# Substitutions in a nanobody against an *Erwinia tracheiphila* phage protein

The target was a phage protein from *Erwinia tracheiphila*, or possibly one domain of it: MPAKLLMKEILQVTPDSKAELVIWEVDPAVKTSNHKYKYRLAYIVSNTCVVRYDNEAGKGDHKHIGDTEVKTIFTTVQQLLKDFWTDVKIFQR

The starting binder was a nanobody (VHH): QVQLQESGGGLVQAGESLRLSCAASGGTSSILVMGWFRQAPGKEREFVASIMPGIGYTYAMDFVKGRFTISRDNSKNTLYLQMNSLKPEDTAVYYCAAAKKAIGYKKAENYDYWGQGTQVTVSS

Predicted structure:
């Protein structure tokens, strides 16, 4: 199964925080997500991951906000990124 | 196909400001990075600044940091480059570009779509 790297970036958000973004296009599709993308988006404040979106470990599309895990709905990569960043901005308030 | 059209170039004096615009049309939902490049006569195309449309994250090279600001109006699919404190060495053709991948976006070879360019000339 060849995987194509679509995004791999570390973004400095504030002096004390960063976002780590990795997105792969995979074939065949991720079994538990019914789409062709595998991803891990993490917002890290002072070495603690406080927002994470991923579809790894057989759990399908989901996010973690602090200690809370919530299922998510995937539509597009752009919408995934927008949803992630919305939570990042909410957390910064 | 994504189409990009730059505007706003011209002749200005050193120290003045200029704002470039880049109108995007077509299938823009697949775009993960947009950027500005510039090319002075006899030089290779040089990365200036980028923005990730979905999140609004921006990056600018050190040689323009503090002077140039990249921004985007999502409702109009328009990318901007605000250029302040212009210097004669900023003289170049400025190109708008867009990429479907956010990998190596400081390199022109990784951009899929390009505008035709707009000339910026800064006189002393």
């Amino acid at each position: 199964m060849p995987a194509k790297l679509l995004m791999k970036e570390i973004l400095q958000v504030t002096p004390d925080s960063k976002a780590e973004l990795v997105i792969w296009e995979v074939d065949p599709a991720v079994k538990t997500s019914n789409h062709k993308y595998k991803y891990r988006l993490a917002y890290i404040v002072s070495n603690t991951c406080v927002v994470r979106y991923d579809n790894e470990a057989g759990k399908g599309d989901h996010k973690h906000i602090g200690d809370t895990e919530v299922k998510t709905i995937f539509t597009t990569v752009q919408q995934l990124l927008k949803d992630f960043w919305t939570d990042v901005k909410i957390f910064q308030r | 196909q994504v189409q990009l059209q730059e505007s706003g170039g011209g002749l200005v004096q050193a120290g003045e400001s200029l704002r470039l615009s880049c109108a995007a049309s077509g299938g823009t939902s697949s775009i993960l990075v947009m950027g500005w490049f510039r090319q002075a006569p006899g030089k290779e195309r040089e990365f200036v600044a980028s923005i990730m449309p979905g999140i609004g994250y921006t990056y600018a090279m050190d040689f323009v940091k503090g002077r140039f600001t990249i921004s985007r109006d999502n409702s109009k699919n328009t990318l901007y480059l605000q250029m302040n404190s212009l210097k004669p060495e900023d003289t170049a053709v400025y190109y708008c570009a867009a990429a479907k991948k956010a990998i190596g976006y400081k390199k022109a070879e990784n951009y899929d779509y390009w505008g035709q360019g707009t000339q910026v000339t800064v006189s002393s």

The site combined target strands, including Leu5 to Gln12, with a helical surface bearing Val77, Gln78, Leu81, Lys82 and Trp85. All three binding loops (CDRs) reached it. In CDR1, the backbones of Thr28, Ser29 and Ile31 hydrogen-bonded to target Gln78. In CDR2, Met52, Ile55 and Tyr57 spanned strand and helix. In CDR3, Lys101, Ala102, Ile103 and Tyr105 lay along the target from Leu5 to Glu9.

Residues are numbered sequentially along each chain, not by an antibody scheme. Every structure and binding outcome here was predicted, and none was measured.

## Round 1: S29G/G54R

S29G/G54R was modeled first, and it appeared to impair binding severely. Binder Ser29 had bonded to target Gln78 through its backbone, while Gly54 had only grazed target Lys82. The variant could not be placed reliably, so its contacts were unknown. Glycine may have loosened CDR1, or arginine may have been too bulky and positive beside Lys82.

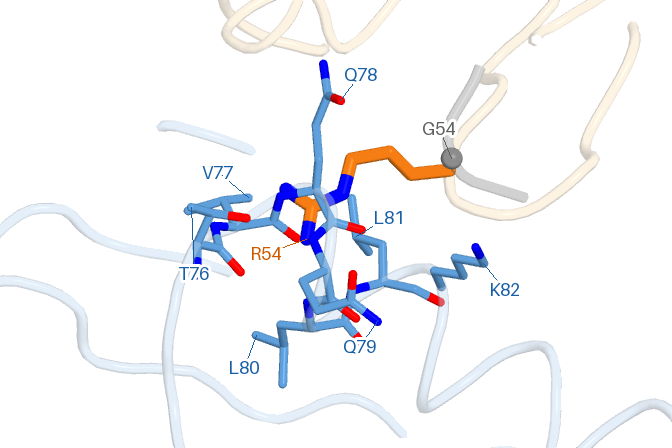
G54R overlaid on the earlier pose, with the old residue gray, the new one orange, and target residues, including Gln78, Leu81 and Lys82, blue. Throughout, dashed lines are the polar contacts of just the one model drawn; only those that persist from model to model count as bonds in the text.

## Round 2: S30F/Y57F

S30F/Y57F yielded a binder predicted to grip about as firmly as the starting design, which remained the best so far. Binder Phe30 brushed target Gln78, as serine had, and also Tyr37. Phe57 kept tyrosine's contact with target Leu11. The added ring seemed to find little to pack against, and the lost hydroxyl had no evident role at this stage.

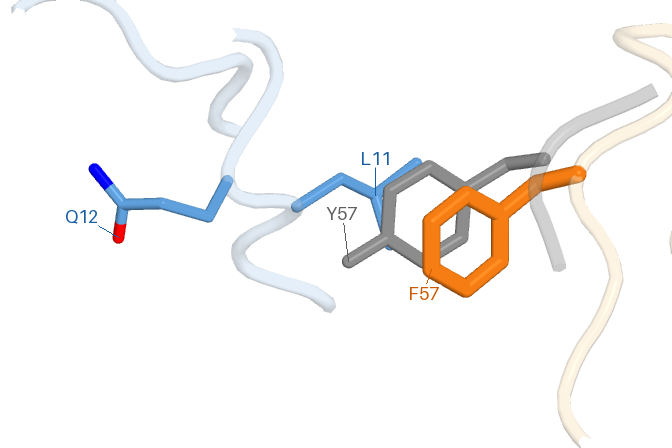
Y57F beside target Leu11 and Gln12.

## Round 3: I55Y/G104K

With I55Y/G104K introduced, predicted affinity fell sharply. Binder Ile55 had rested against target Leu81 and Trp85, with a backbone hydrogen bond to the latter, and Gly104 had skimmed target Glu9. No dependable complex emerged. Tyrosine may have been too large for the helical patch, or CDR3 may have needed glycine's backbone freedom.

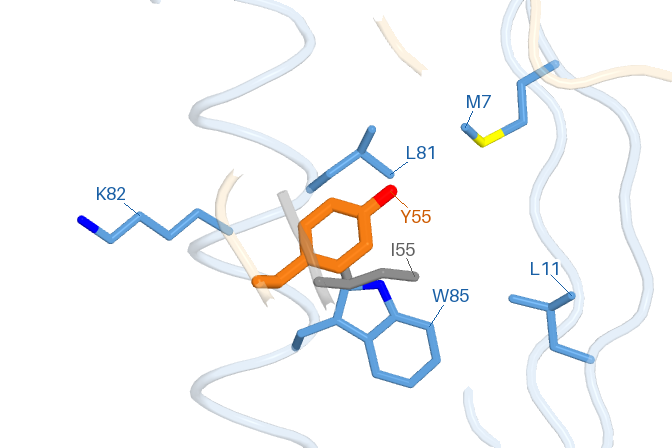
I55Y among target Met7, Leu11, Leu81, Lys82 and Trp85.

## Round 4: S29F/A102S

In the model, S29F/A102S appeared to weaken binding greatly and left the binder's position uncertain. Binder Ala102 had paired its backbone with target Leu6 and packed against Met7, a nonpolar neighbor that may suit serine less well. Alternatively, a large ring at binder position 29 could have disturbed the backbone bond to target Gln78.

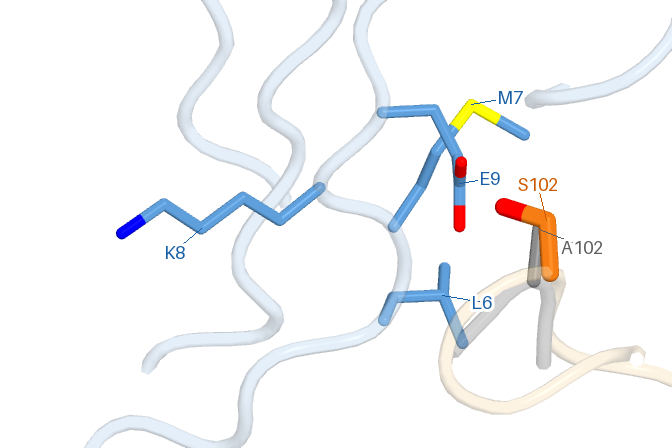
A102S overlaid on the earlier pose, beside target Leu6 through Glu9.

## Round 5: L32F/Y105L

L32F/Y105L gave a binder expected to hold far less firmly than the best design so far. Binder Leu32 had nestled among target Leu6, Met7 and Val77, and Tyr105 had leaned on target Glu9. With no trustworthy placement, the cause stayed open: phenylalanine may have crowded its neighbors, and leucine offered no polar group to the glutamate.

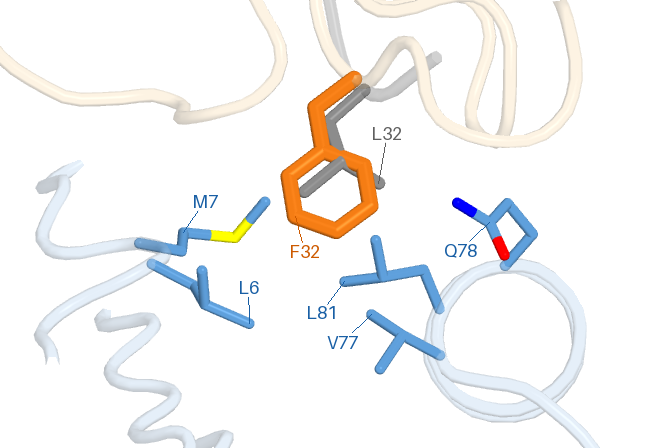
L32F near target Leu6, Met7, Val77, Gln78 and Leu81.

## Round 6: Y57L/Y105N

After Y57L/Y105N, computed affinity fell. Binder Leu57 still touched target Leu11, and Met52 gained contact with target Met7, but Asn105 had no consistent partner where tyrosine had reached target Glu9. Asparagine was plausibly too short, although losing the ring at position 57 may also have mattered.

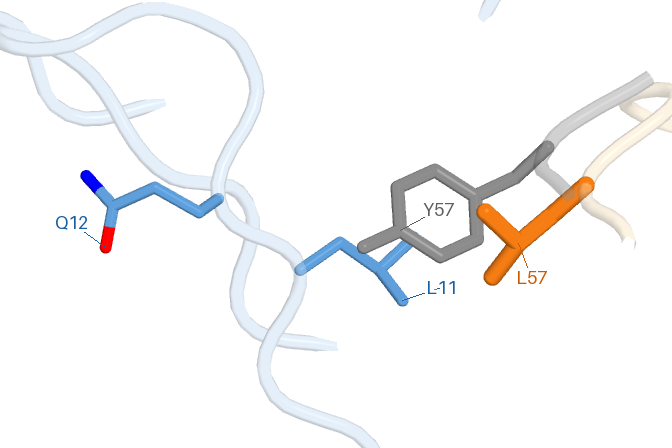
Y57L beside target Leu11 and Gln12.

## Round 7: S29F/Y105R

Modeling S29F/Y105R suggested a large loss of binding. The complex was too uncertain to show what became of binder position 29's bond to target Gln78, or position 105's contact with target Glu9. Arginine is chemically a reasonable neighbor for glutamate, and S29F had also featured in round 4, so suspicion fell on the phenylalanine.

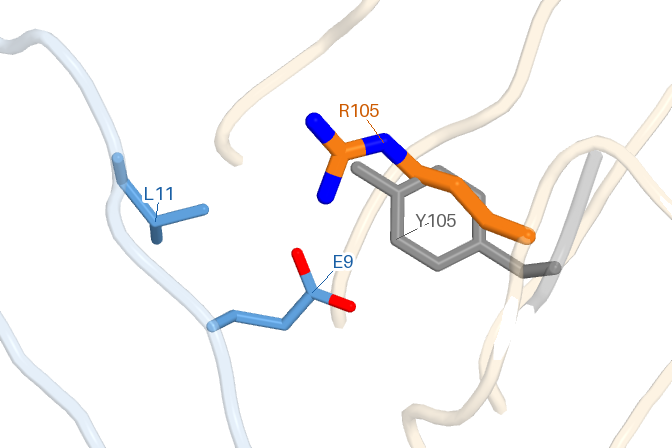
Y105R overlaid on the earlier pose, near target Glu9 and Leu11.

## Round 8: I55V/I103N

I55V/I103N produced a looser predicted grip than the best design so far, with no reliable binding geometry. Binder Ile55 had covered target Leu81 and Trp85, and Ile103 had lain against target Leu5 and Leu6. Shortening one isoleucine and making the other polar probably sacrificed hydrophobic packing.

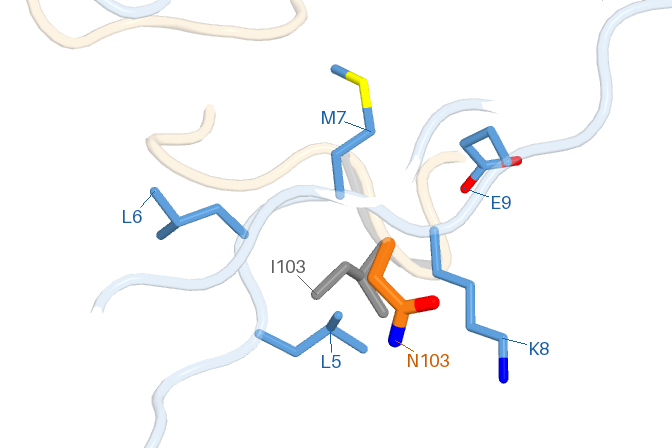
I103N alongside target Leu5 through Glu9.

## Round 9: T28D/G54R

With T28D/G54R in place, predicted affinity dropped steeply, and the binder found no convincing position. Aspartate added a charge where binder Thr28 had bonded through its backbone to target Gln78. G54R had now accompanied a large loss twice, suggesting, without isolating the cause, that arginine fitted poorly near target Lys82.

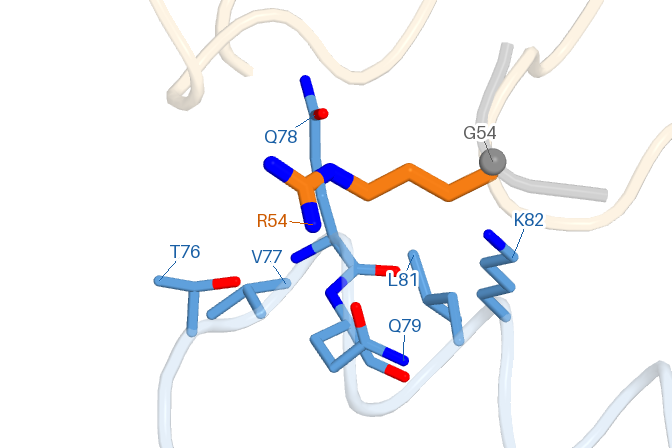
G54R overlaid on the earlier pose, near target Gln78, Leu81 and Lys82.

## Round 10: K101V/Y105R

When K101V/Y105R was modeled, it appeared to enhance binding greatly, and the variant became the best design so far. Binder Val101 packed against target Leu6 as lysine had, but with a compact, uncharged side chain. Arg105 kept the contact with target Glu9 and added a salt bridge, an attraction between opposite charges that tyrosine could not offer.

Elsewhere, binder Met52 gained target Met7, and Tyr57 gained target Gln12 and Trp85. Binder Thr28 lost its bond to target Gln78, and Leu32 its contact with target Val77. Either substitution could have driven the gain, but the result made Phe29 the likelier problem in round 7.

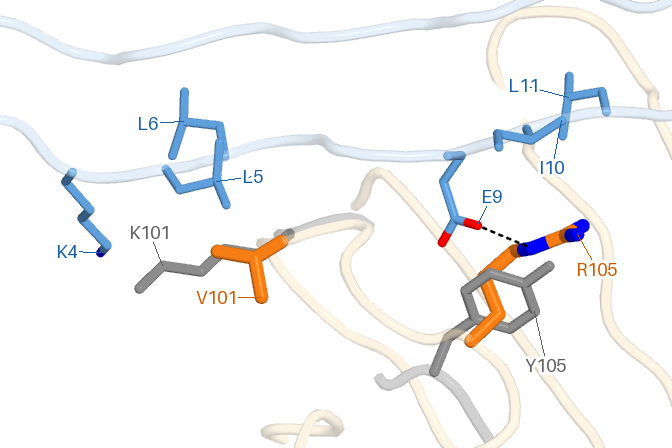
K101V/Y105R along target Lys4 to Leu6 and Glu9 to Leu11.

## Round 11: P53V/I103V

P53V/I103V yielded a binder predicted to hold less firmly than the round 10 design. Binder Val53 reached target Gln78, whereas proline had lacked a stable contact, and Val103 touched target Leu5 and Met7 instead of Leu5 and Leu6. The CDR1 contacts lost in round 10 returned, but binder Tyr57 left target Gln12, and Gly104 lost a backbone bond to target Glu9. Gains on the helix apparently did not repay losses along the strand.

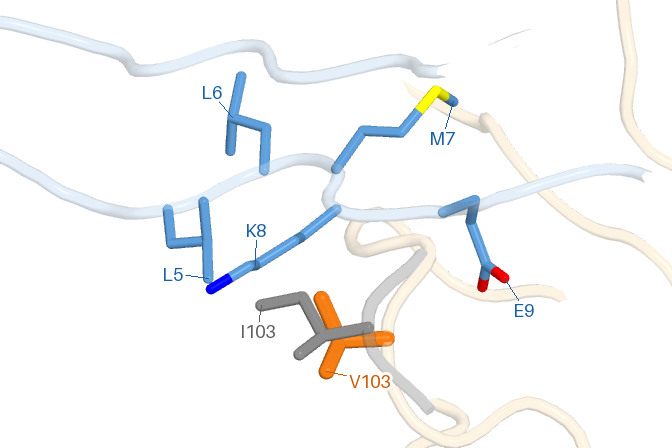
I103V alongside target Leu5 through Glu9.

## Round 12: M52E/I55Q

With M52E/I55Q introduced, computed affinity plunged. Binder Met52 had packed against target Met7 and Leu11, and Ile55 against target Leu81 and Trp85. Instead, Glu52 hydrogen-bonded to Trp85, and the Gln55 backbone to target Lys89. Binder Leu32 also lost target Met7, and Tyr57 lost target Gln12. Polar groups are costly to remove from water, and the new bonds probably could not replace the hydrophobic packing.

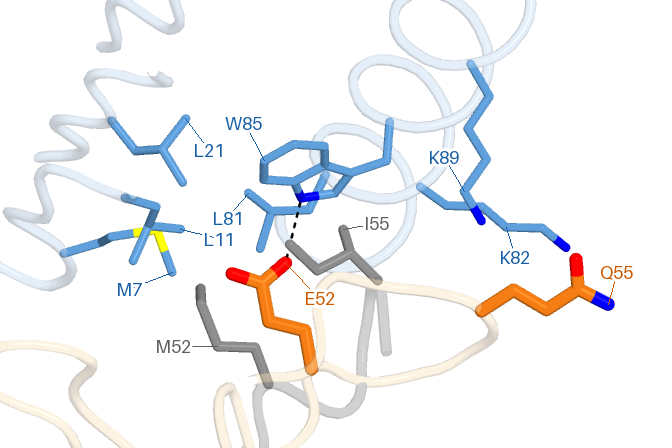
M52E/I55Q facing target Met7, Leu11, Leu81, Trp85 and Lys89.

## Round 13: A102F/R105K

A102F/R105K appeared to strengthen binding in the model, and both substitutions were carried forward. Binder Phe102 preserved alanine's backbone pairing with target Leu6 and Lys8 and its contact with Met7, while extending to Glu9. Lys105 kept the salt bridge to target Glu9, with a backbone hydrogen bond in place of arginine's packing. The ring may have helped by covering more of the strand, though neither substitution was tested alone.

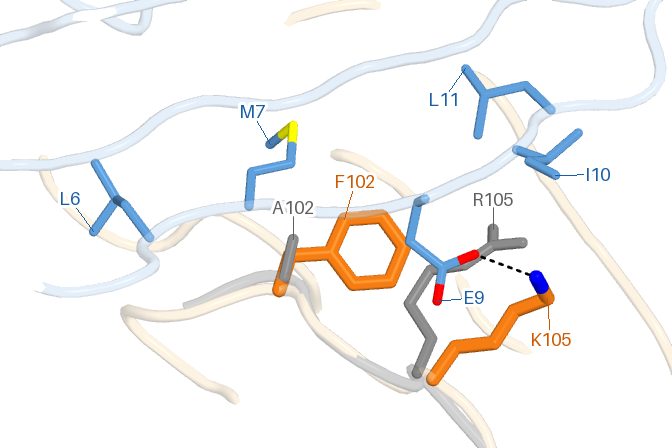
A102F/R105K beside target Leu6, Met7 and Glu9 to Leu11.

## Round 14: I31Q/F102I

I31Q/F102I left a binder expected to grip much less firmly than the best design so far, with no credible docking arrangement. Binder Ile31 had bonded through its backbone to target Gln78, and Phe102 had paired with the target strand. Isoleucine branches close to the backbone and may have hindered that pairing, or glutamine may have reshaped CDR1.

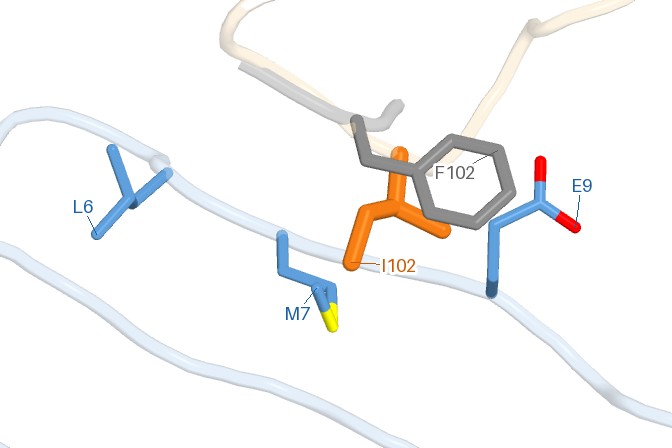
F102I overlaid on the earlier pose, near target Leu6, Met7 and Glu9.

## Round 15: G54V/K105R

With G54V/K105R introduced, predicted affinity rose, making this the best design so far. Binder Val54 packed against target Gln78 and Lys82, which glycine had hardly reached. The restored Arg105 retained the salt bridge and backbone bond to target Glu9 and added a hydrogen bond to the backbone of target Ile10. Binder Ile31 lost its bond to Gln78.

A small, neutral valine may have filled space unsuited to arginine at position 54. At position 105, arginine's branched tip could offer more hydrogen bonding than lysine's amine. Either or both may explain the gain.

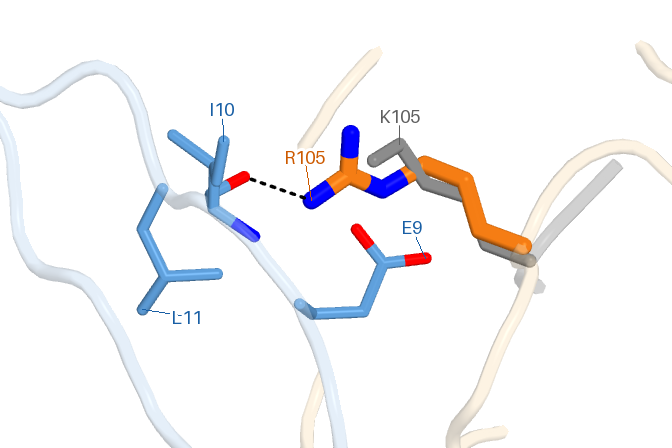
K105R beside target Glu9, Ile10 and Leu11.

## Round 16: Y57L/F102M

As modeled, Y57L/F102M appeared to impair binding. Binder Met102 kept all of phenylalanine's partners. Leu57 still met target Leu11 and Trp85, but lost tyrosine's packing against Gln12 and its hydrogen bond to that residue's backbone. Binder Arg105 also lost its bond to target Ile10. These changes pointed toward position 57, consistent with round 6, without clearing Met102.

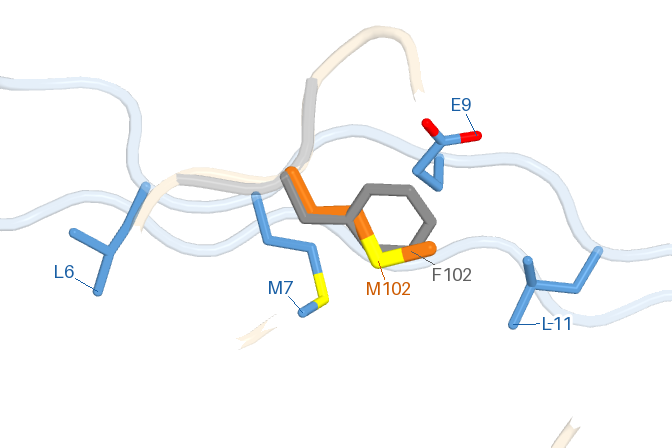
F102M near target Leu6, Met7, Glu9 and Leu11.

## Round 17: M52Y/V101K

M52Y/V101K gave a far weaker predicted grip than the best design so far. Binder Tyr52 kept target Met7 and Leu11 and added packing and a hydrogen bond with Glu9, while Lys101 still touched target Leu6. However, binder Phe102 lost Met7, and Gly104 and Arg105 lost their backbone bonds to Glu9. Tyrosine may have displaced CDR3 from the strand, or restoring lysine may have undone part of round 10's gain.

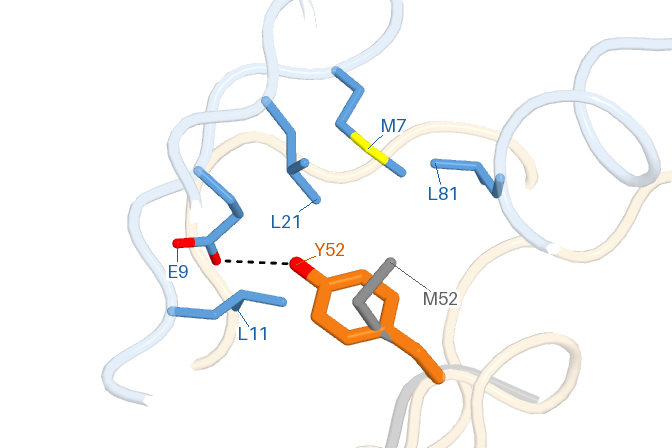
M52Y among target Met7, Glu9, Leu11, Leu21 and Leu81.

## Round 18: I103Y/R105L

After I103Y/R105L, computed affinity fell sharply, and the binding arrangement was unresolved. Binder Leu105 could reproduce neither arginine's salt bridge to target Glu9 nor its side-chain bond to Ile10. Tyrosine may also have been too bulky where binder Ile103 had fitted against target Leu5 and Met7.

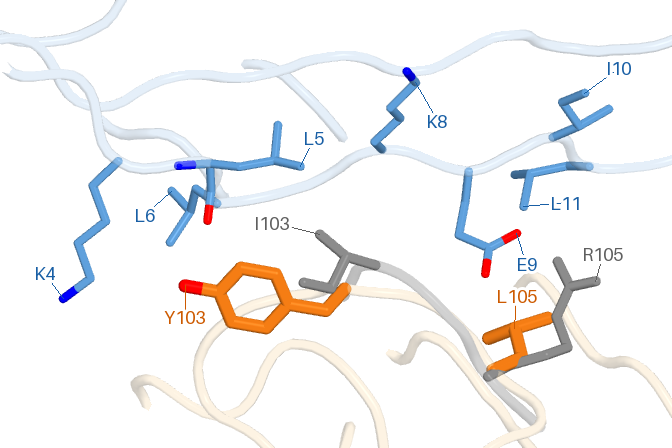
I103Y/R105L overlaid on the earlier pose, near target Leu5, Leu6, Glu9 and Ile10.

## The final design: G54V/K101V/A102F/Y105R

The best design overall came from round 15: QVQLQESGGGLVQAGESLRLSCAASGGTSSILVMGWFRQAPGKEREFVASIMPVIGYTYAMDFVKGRFTISRDNSKNTLYLQMNSLKPEDTAVYYCAAAKVFIGRKKAENYDYWGQGTQVTVSS

It was predicted to bind far better than the starting nanobody, and its interface was modeled with confidence.

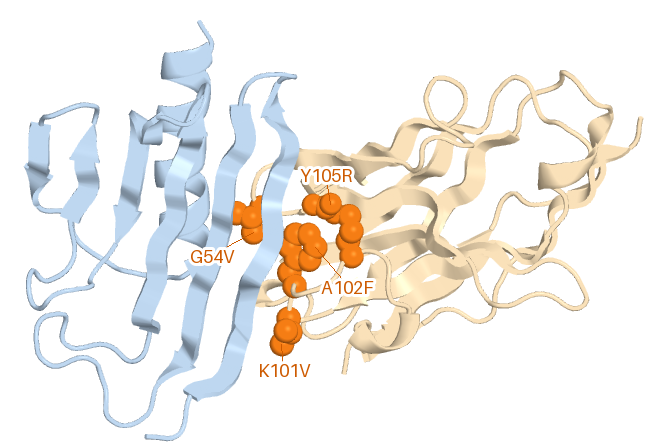
The final complex, with the target pale blue, the binder pale orange, and the G54V/K101V/A102F/Y105R side chains as orange spheres.

## What this target wants from a binder

The predictions favored a CDR3 lying along the target strand, with backbone bonds from binder position 102 to Leu6 and Lys8, and from positions 104 and 105 to Glu9. Nonpolar side chains accompanied that pairing: Val101 on target Leu6, Phe102 over Met7 and Glu9, and Ile103 against Leu5 and Met7. Position 105 did best with a positive charge facing Glu9. Lysine and arginine both served, and arginine also reached target Ile10.

In CDR2, they favored flexible, nonpolar Met52 on target Met7 and Leu11, compact Val54 against Gln78 and Lys82, and Ile55 on Leu81 and Trp85. Binder Tyr57 supplied aromatic packing and a hydrogen bond to the target Gln12 backbone. CDR1 stayed unchanged, with the backbone of small Ser29 bonded to target Gln78 and aliphatic Leu32 against target Leu6 and Met7.

Because substitutions came in pairs, individual preferences remain inferences. With that limit, the predictions argued against polar replacements at binder positions 52, 55 and 103, aromatic rings at 29, 32, 52, 55 and 103, arginine at 54, serine or isoleucine at 102, lysine at 104, and leucine or asparagine at 105. They also disfavored new contacts that came at the expense of hydrophobic packing or of CDR3's backbone bonds to the strand.